# Mutating a nanobody against PurS

The target was PurS, a subunit of bacterial phosphoribosylformylglycinamidine synthase.

Target sequence: MKKAFVKVMLKEEVLDSQGKAVLSVLKSSGYNNVKDVRIGKYIELTIDLDILNKSAEGKTYTMEEEIEEISGKILSNPLIEEFNIEIKNKK

Starting nanobody, numbered sequentially along the chain: QVQLVESGGGSVQAGGSLRLSCVASGDTSYILTMGWFRQAPGKEREGVAALRVASGKTYYADSVKGRFTVSLDNAKNTVYLQMNSLKPEDTALYYCAASRYISRKVFNEGIYNYWGQGTQVTVSA

Backbone model:
């Protein structure tokens, strides 16, 4: 088994209404040195390397290519979000 | 953790070629993306070429497409930038960079965790 971590954030130009709500609470609680809050998703994937998948074209994905495809198609909305993937070799 | 050392810079006339090398040492097992950036005097640093380590997929800035080729020699932990048909506009300090991340913004400097000291490339008219 291998773990991959996908961080999904709204694009910088997209309004983050949840982040603004959190910032408002922080300011009302006395934390005025915090100037912005952006909120995203941190997704952990556990991957069985013994299972092979193929694309519709019959192409065998590398694990990295597969995770990138899942991240762009399923884990994020590419119109308003961006993602970064980290892969660790630990159990 | 990871050290990057560039070499191969120098002076060349327009139309000439150079090959830059970047040797990675340390714990490189977590590196997923390698990149080349450049900075001309008085300008912001910009992405030039990038490579995904596992797949070998490459990416190029529009200004260098067809002239520059990035490649990796895994046995030597060395990334190369072959620069052909050089122009005076290519004059810059060239940096090697390494990332622990896969990102579709391959030239976003913020994804790169490790940077070399740079090697100077000068192209005379």
């Amino acid at each position: 088994m291998k773990k991959a971590f996908v961080k999904v954030m709204l694009k910088e130009e997209v309004l983050d209404s949840q982040g603004k709500a959190v910032l408002s609470v922080l300011k009302s609680s006395g934390y005025n040195n915090v100037k912005d809050v952006r909120i995203g998703k941190y997704i952990e994937l556990t991957i069985d390397l013994d299972i092979l998948n193929k694309s519709a074209e019959g192409k065998t994905y590398t694990m990295e290519e597969e995770i990138e495809e899942i991240s762009g198609k399923i884990l994020s909305n590419p119109l308003i979000e961006e993602f970064n993937i980290e892969i660790k070799n630990k159990k | 953790q990871v050290q990057l050392v560039e070499s191969g810079g120098g002076s060349v006339q327009a139309g000439g070629s150079l090959r830059l090398s970047c040797v990675a040492s340390g714990d490189t097992s977590y590196i997923l993306t390698m990149g080349w950036f450049r900075q001309a005097p008085g300008k912001e640093r910009e992405g030039v070429a990038a490579l995904r380590v596992a797949s070998g997929k490459t990416y190029y800035a529009d200004s260098v497409k067809g002239r520059f080729t990035v490649s990796l020699d895994n046995a030597k932990n060395t990334v190369y930038l072959q620069m052909n048909s050089l122009k005076p506009e290519d004059t810059a300090l060239y940096y090697c960079a390494a990332s622990r991340y896969i990102s579709r913004k391959v030239f976003n400097e913020g994804i790169y965790n490790y940077w070399g000291q740079g090697t100077q490339v000068t192209v005379s008219a």

Nothing was measured in a lab: every structure and outcome here is a computed prediction.

## Round 1: L32I and Y101F

The binder's L32, in CDR1, rested against target I87, and its Y101, in CDR3, against target E86. The L32I/Y101F variant was predicted to keep about the affinity of the starting design, which remained the incumbent.

F101 still lay against E86, suggesting that the tyrosine hydroxyl added little. I32 left I87 and only grazed target E64, while binder I102 picked up packing against target E64, E68 and I87, perhaps compensating.

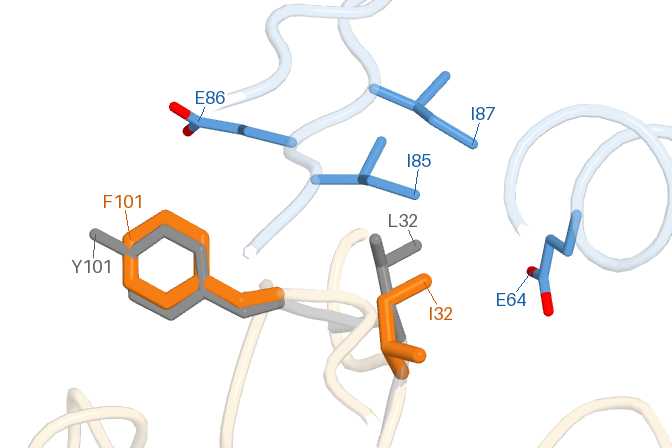
Y101F and L32I near target E64, I85, E86 and I87, with old side chains in gray, new ones in orange and target residues in blue. The close-ups each come from a single predicted structure, whose polar contacts are dashed; the text counts only contacts that most of the models share.

## Round 2: I102V and S103R

Binder I102 packed against target I85 and shared a backbone hydrogen bond with it, while binder S103 hydrogen-bonded to target N84. When I102V and S103R were introduced, predicted binding weakened sharply.

No reliable binding mode emerged. A shorter valine and a bulky arginine could each have disturbed the fit of CDR3 along this target strand.

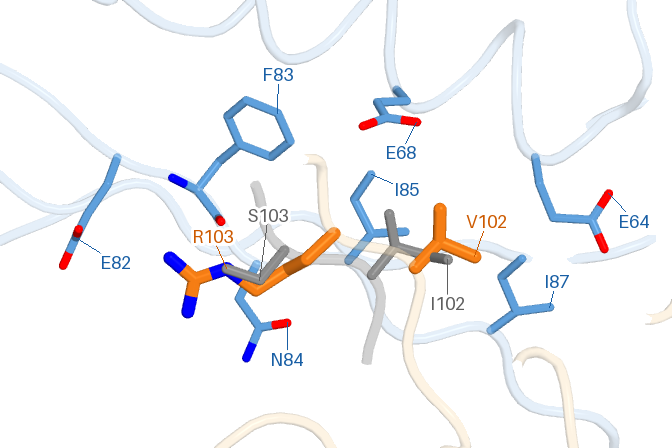
I102V and S103R beside target F83, N84 and I85.

## Round 3: R52L and I111Y

R52, in the binder's CDR2, formed a salt bridge with target E68, and I111, in CDR3, brushed target N84. The R52L/I111Y variant looked likely, by prediction, to bind far less tightly than the incumbent.

Its position on the target was unresolved. Leucine cannot pair with glutamate's negative charge, a plausible cost, though the larger tyrosine may also have interfered.

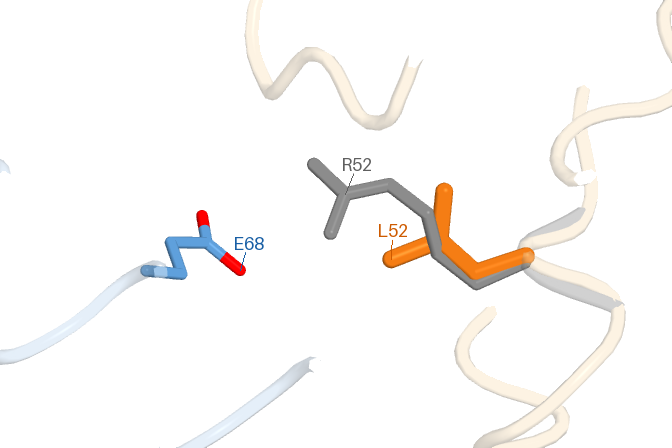
R52L near target E68, with the variant laid onto the earlier design's pose.

## Round 4: S55G and R104S

Binder S55 leaned on target E65. Binder R104 packed against target E68 and F83 and made a salt bridge with E68. With S55G and R104S, the binder outperformed the incumbent in the prediction and replaced it.

G55 kept only a faint contact with E65. S104 gave up the salt bridge but stayed against F83 and hydrogen-bonded to its backbone through both main chain and side chain. Binder S103 also bonded to that backbone, and binder I102 gained packing against target E64 and E68. The small serine probably let CDR3 settle against the strand, although G55 may have shared the credit.

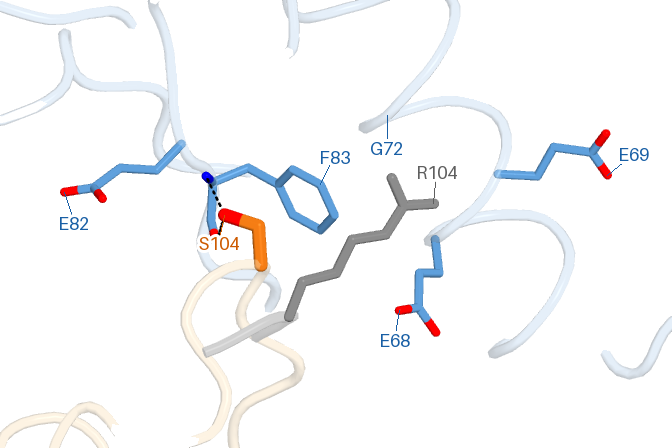
R104S near target E68, E82 and F83.

## Round 5: R52H, G55N, Y59N and Y101N

In the binder, R52 paired with target E68, G55 and Y59 skimmed target E65 and E68 respectively, and Y101 covered target E86. With R52H, G55N, Y59N and Y101N in place, predicted binding fell steeply.

No convincing complex formed. Histidine is short and mostly uncharged, so it was probably a poor substitute for arginine, but any of the four could have contributed.

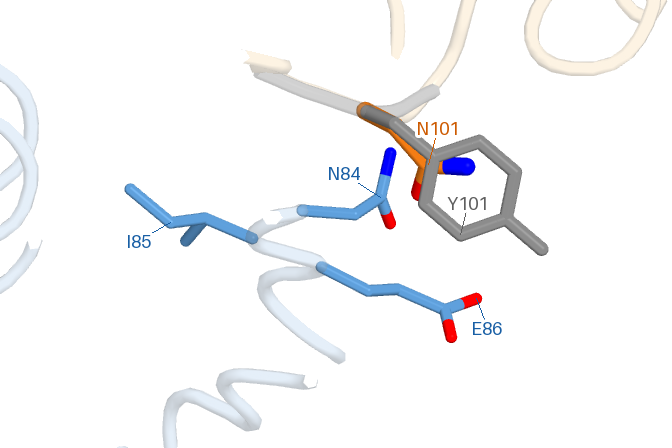
Y101N beside target N84, I85 and E86.

## Round 6: S29D and G55K

Binder S29 lay at the edge of target K90, and binder G55 at the edge of target E65. The S29D/G55K variant was predicted to lose affinity.

D29 remained a marginal neighbor of K90. K55 made a salt bridge with E65, packed against it and target T62, and hydrogen-bonded to the backbone of target T60. These attractive-looking contacts did not explain the loss.

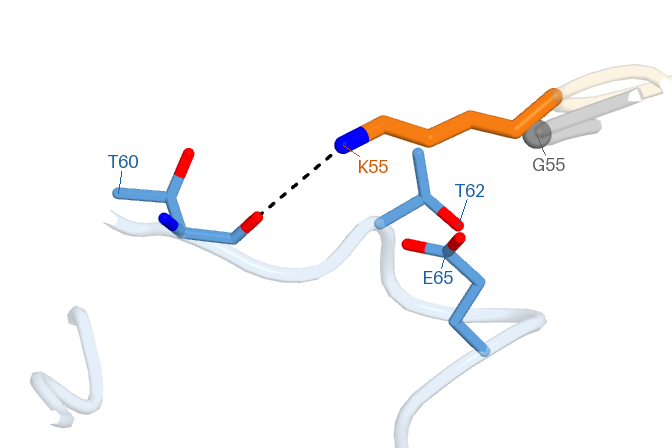
G55K near target T60, T62 and E65.

## Round 7: A54G, Y101F, S103T and S104A

Binder A54 touched target E64 and binder Y101 touched target E86. The binder's two serines bonded to the backbone of target F83, with S103 also reaching target N84. Introducing A54G, Y101F, S103T and S104A greatly weakened predicted binding.

The nanobody had no dependable placement. Y101F had been tolerated in round 1, so likelier costs included losing the hydroxyl at 104 and the methyl group at 54.

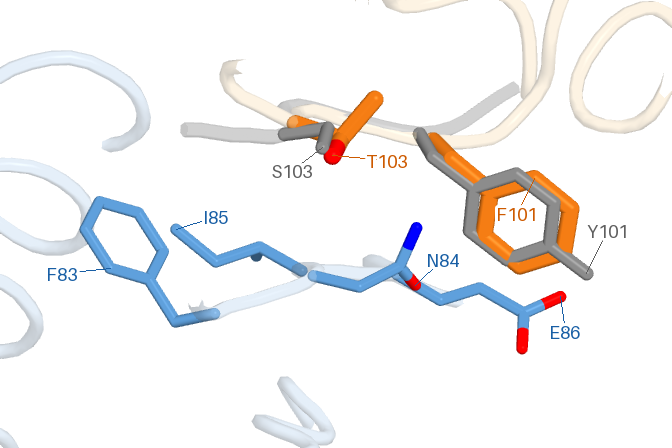
Y101F and S103T along target F83, N84, I85 and E86.

## Round 8: I102A and S104R

Binder I102 nestled among target E64, E68 and I85, while binder S104 held the backbone of target F83. The I102A/S104R variant was expected to bind much less tightly than the incumbent.

It found no trustworthy pose. The starting design had docked with arginine at 104, which cast suspicion on I102A, since alanine would leave most of the isoleucine's space empty.

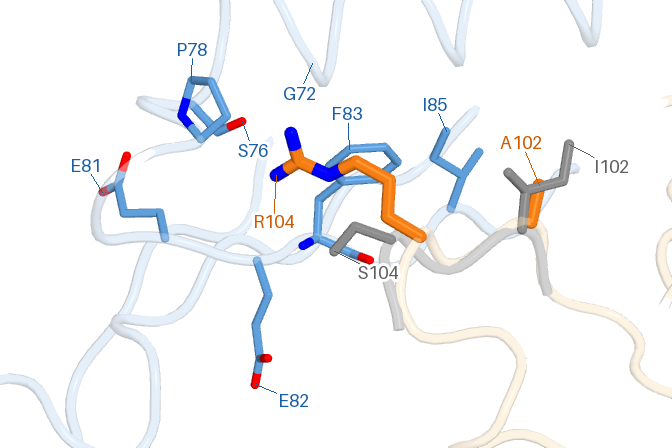
I102A and S104R near target E82, F83 and I85, with the variant laid onto the earlier design's pose.

## Round 9: R52M, S103A, S104Y and K105E

Binder R52 and K105 made salt bridges with target E68 and E82 respectively, and binder S103 and S104 bonded to target F83 and, in S103's case, N84. Carrying R52M, S103A, S104Y and K105E, the binder badly underperformed the incumbent in the prediction.

The complex was left undefined. The mutations removed two positive charges and both serine hydroxyls and added an acid at the position facing E82, offering several possible causes.

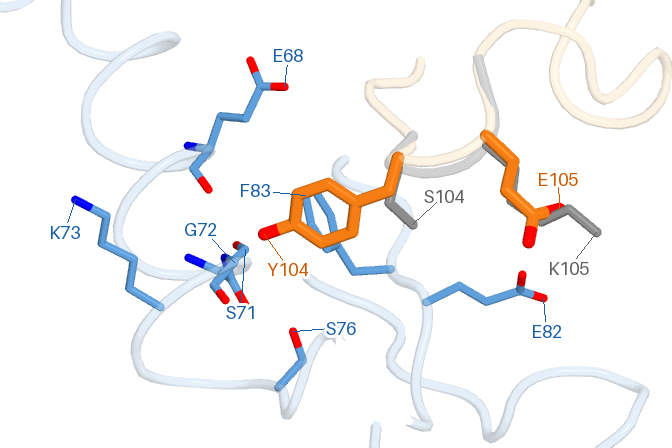
S104Y and K105E near target E68, E82 and F83, with the variant laid onto the earlier design's pose.

## Round 10: S29N and Y30R

Binder S29 and Y30, both in CDR1, made only glancing contact with target K90. With S29N and Y30R in place, predicted binding stayed about level, and the incumbent stood.

N29 had no lasting contact, and R30 merely brushed target K88 and N89. Apparently one loose arrangement at the rim had replaced another.

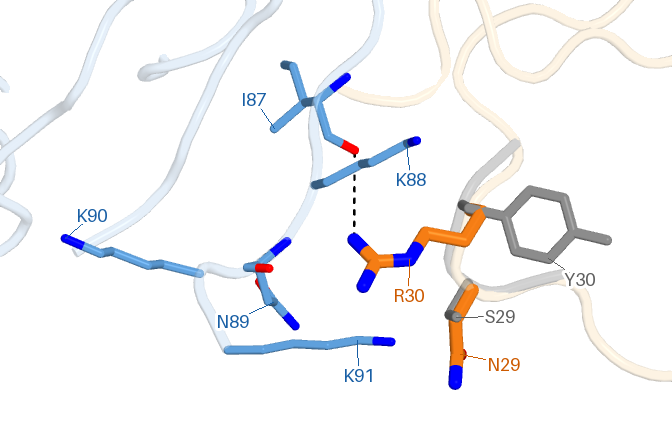
Y30R and S29N near target K88, N89 and K90.

## Round 11: S29T, R52F, G55A and S104T

Binder S29 and G55 were peripheral, near target K90 and E65, whereas binder R52 paired with target E68 and binder S104 bonded to target F83. The variant with S29T, R52F, G55A and S104T was predicted to lose much of its affinity.

No pose was credible. Phenylalanine could not supply the salt bridge, and threonine's extra methyl may have crowded the strand.

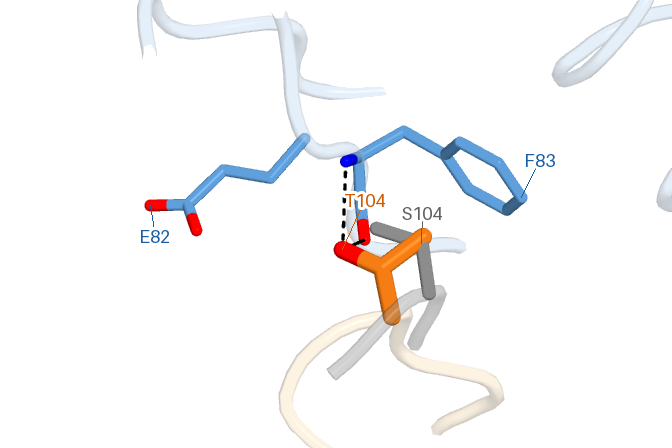
S104T beside target E82 and F83.

## Round 12: D27Y, R52Y, Y59R and S104Y

Binder D27 had no regular target partner. Binder R52 paired with target E68, which binder Y59 grazed, and binder S104 sat against target F83. Once D27Y, R52Y, Y59R and S104Y were introduced, computed binding dropped drastically.

The docking was again uncertain. Arginine at 59 did not rescue a variant lacking it at 52, though the large ring at 104 could equally have been the obstacle.

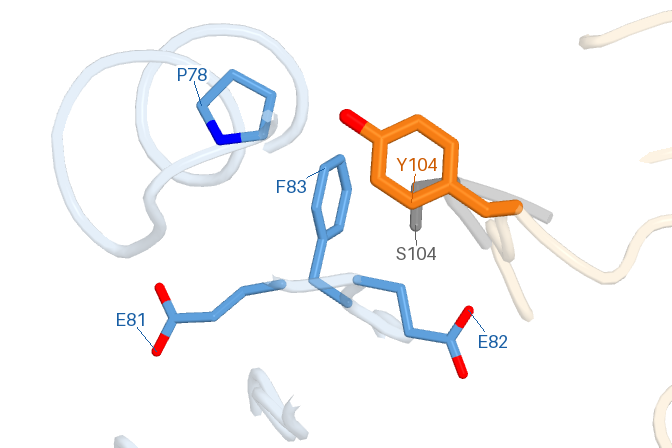
S104Y near target P78, E81, E82 and F83.

## Round 13: Y30L, R100S, Y101L and S104D

Binder Y30 skimmed target K90, binder R100 and Y101 met target E86 through a salt bridge and packing respectively, and binder S104 bonded to target F83. The variant with Y30L, R100S, Y101L and S104D was expected to bind less tightly than the incumbent.

L30 drifted out of contact, S100 lost the salt bridge, and L101 still packed on E86. D104 kept the bonds to F83 but pressed against target E82. Losing a positive charge and adding a negative one probably suited this acidic surface poorly.

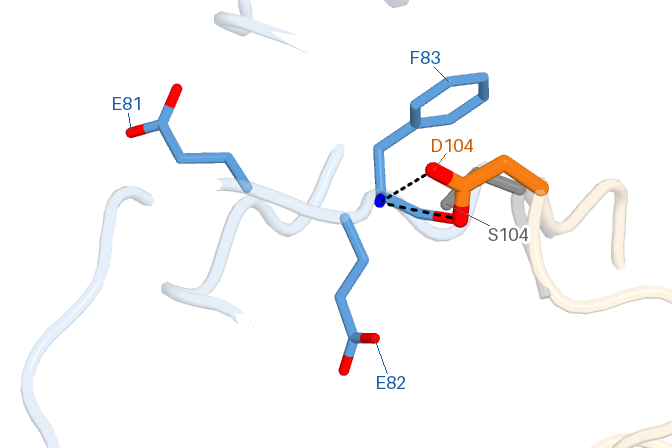
S104D beside target E81, E82 and F83.

## Round 14: Y101I and K105S

Binder Y101 lay over target E86, and binder K105 packed against target E82 and formed a salt bridge with it. With Y101I and K105S, the binder was predicted to outperform the incumbent, and it took over.

I101 spread its packing across target N84, I85 and E86, while S105 hydrogen-bonded to E82. Isoleucine's branched side chain favors an extended backbone, which may have suited pairing with the target strand. Neither mutation was tested alone, but the salt bridge at 105 was evidently dispensable.

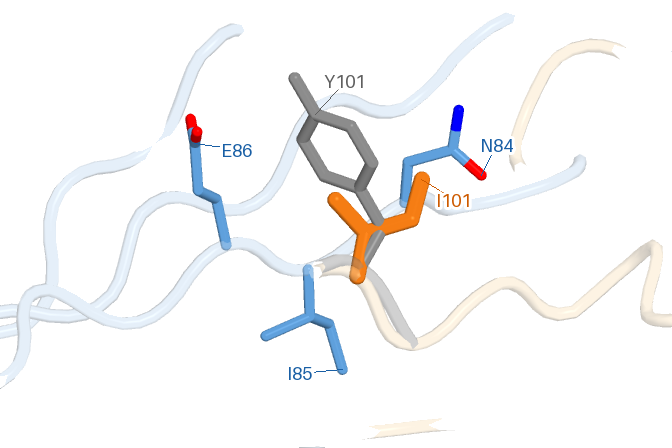
Y101I against target N84, I85 and E86.

## Round 15: Y59R and S103T

In the new incumbent, binder Y59 hydrogen-bonded to target E68, and binder S103 to target N84 and the F83 backbone. With Y59R and S103T in place, predicted binding fell.

T103 kept both bonds, but R59 found no stable partner. CDR2's contacts shifted: binder R52 and K57 gained salt bridges with target E65 and E68 respectively, while binder A54 left target T62. Losing the tyrosine's bond was a plausible cause, though threonine was not cleared.

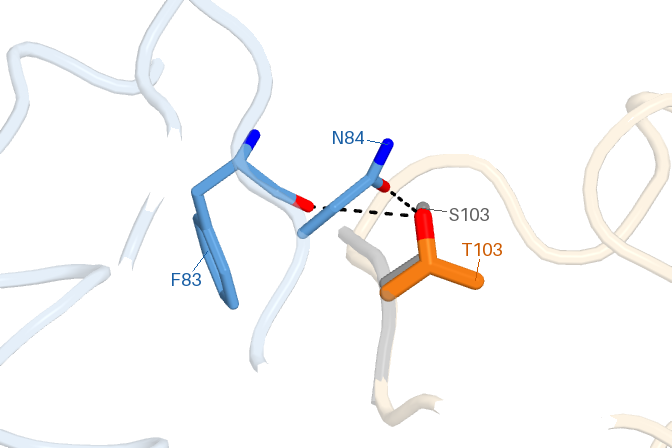
S103T beside target F83 and N84.

## Round 16: R52K, I102V, S103F and S104G

Binder R52 paired with target E68, and binder I102, S103 and S104 ran along target I85, N84 and F83. The variant with R52K, I102V, S103F and S104G was predicted to suffer a large loss of affinity.

It had no well-defined pose. Lysine preserved the charge at 52, but changing three consecutive strand-binding residues may have overwhelmed any benefit.

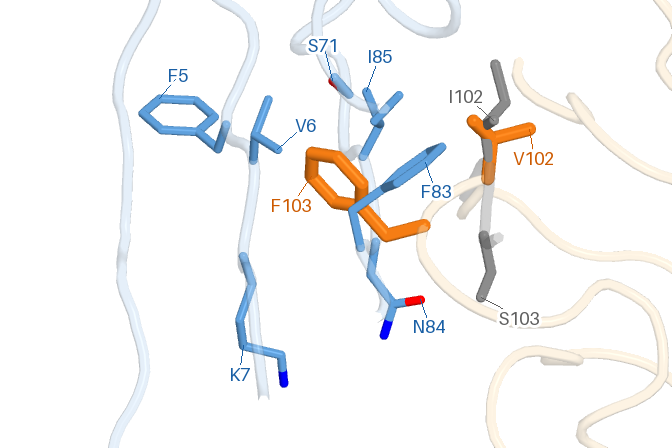
I102V and S103F near target F83, N84 and I85, with the variant laid onto the earlier design's pose.

## Round 17: G55D and S104H

Binder G55 lightly touched target T62 and E65, and binder S104 was bonded to target F83. Introducing G55D and S104H severely weakened modelled binding.

No placement could be trusted. Aspartate may have been repelled by E65, and histidine may have been too bulky beside F83.

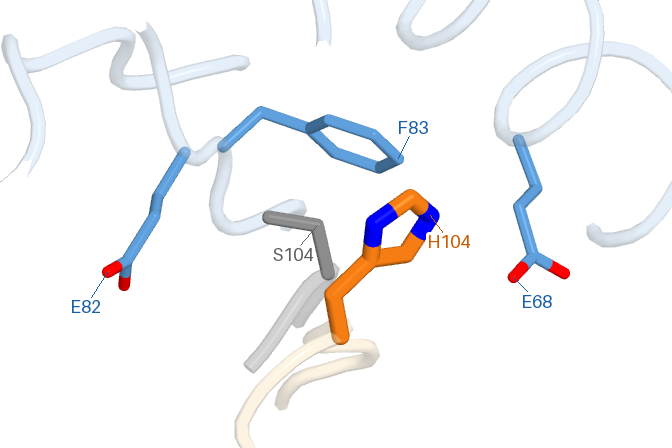
S104H near target E68, E82 and F83.

## Round 18: Y30E and S104G

Binder Y30 now rested on target N89, while binder S104 packed against target F83 and bonded to its backbone. The Y30E/S104G variant was expected to bind less tightly than the incumbent.

E30 made no persistent contact. G104 retained the main-chain bond but lost the side-chain bond and packing, suggesting that serine offered more than small size, although Y30E may have contributed.

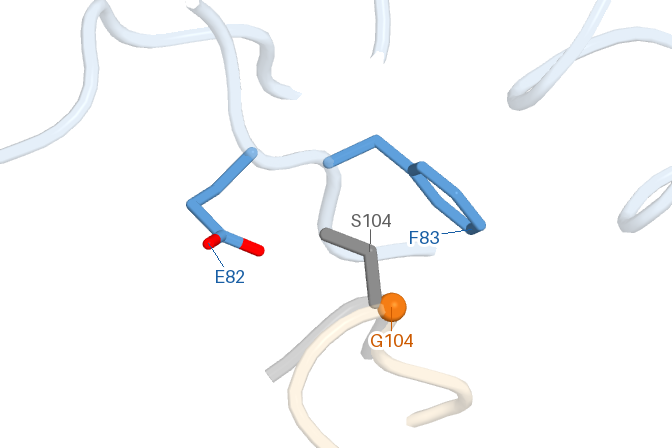
S104G beside target E82 and F83.

## Round 19: Y30D, L32Y, K57R and R100K

Binder Y30 packed against target N89 and binder L32 against target I87. Binder K57 and R100 had no consistent target contact in this incumbent. With Y30D, L32Y, K57R and R100K, the binder outperformed the incumbent in the prediction and succeeded it.

Y32 reached across target E64, I87 and K90, whereas D30, R57 and K100 only brushed target K90, E68 and I85 respectively. The broad ring spanning helix and strand was the most plausible source of the gain, but it was never isolated.

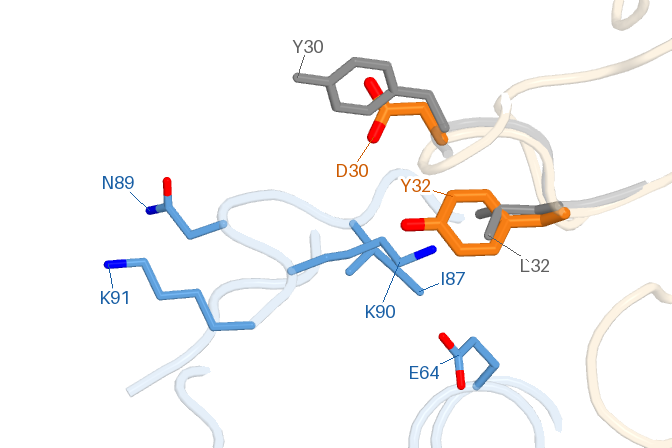
L32Y and Y30D near target E64, I87, N89 and K90.

## What this target wants from a binder

The best design came from round 19 and carried Y30D, L32Y, S55G, K57R, R100K, Y101I, R104S and K105S. Its predicted binding was far better than the start's, with moderate confidence in the modelled interface.

Final sequence: QVQLVESGGGSVQAGGSLRLSCVASGDTSDIYTMGWFRQAPGKEREGVAALRVAGGRTYYADSVKGRFTVSLDNAKNTVYLQMNSLKPEDTALYYCAASKIISSSVFNEGIYNYWGQGTQVTVSA

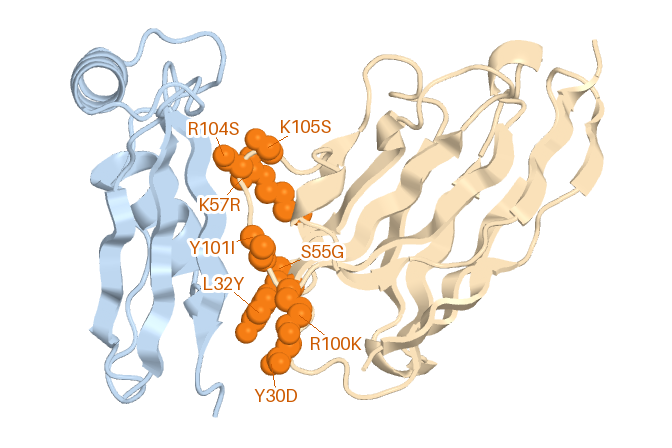
The final complex, with the target in pale blue, the binder in pale orange and side chains that differ from the start as orange spheres.

The predictions favored a CDR3 lying closely along the target strand from E82 to I85. That meant isoleucines at binder 101 and 102 for packing, with 102 also reaching the helix at target E64 and E68. Serines at binder 103, 104 and 105 supplied hydrogen bonds to target N84, F83 and E82.

Around that core, they favored binder R52 and Y59 as partners for target E68, a small A54 against target T62 and E64, and glycine at 55. In CDR1, Y32 covered target E64, I87 and K90, and S29 made a backbone hydrogen bond with K90.

They argued against replacing binder R52, shortening I102, putting bulky side chains at 103 or 104, and placing acids opposite the target's glutamates, though each of these came bundled with other mutations. Extra salt bridges were no guarantee on this acidic surface: close fit and backbone hydrogen bonds appeared to matter more.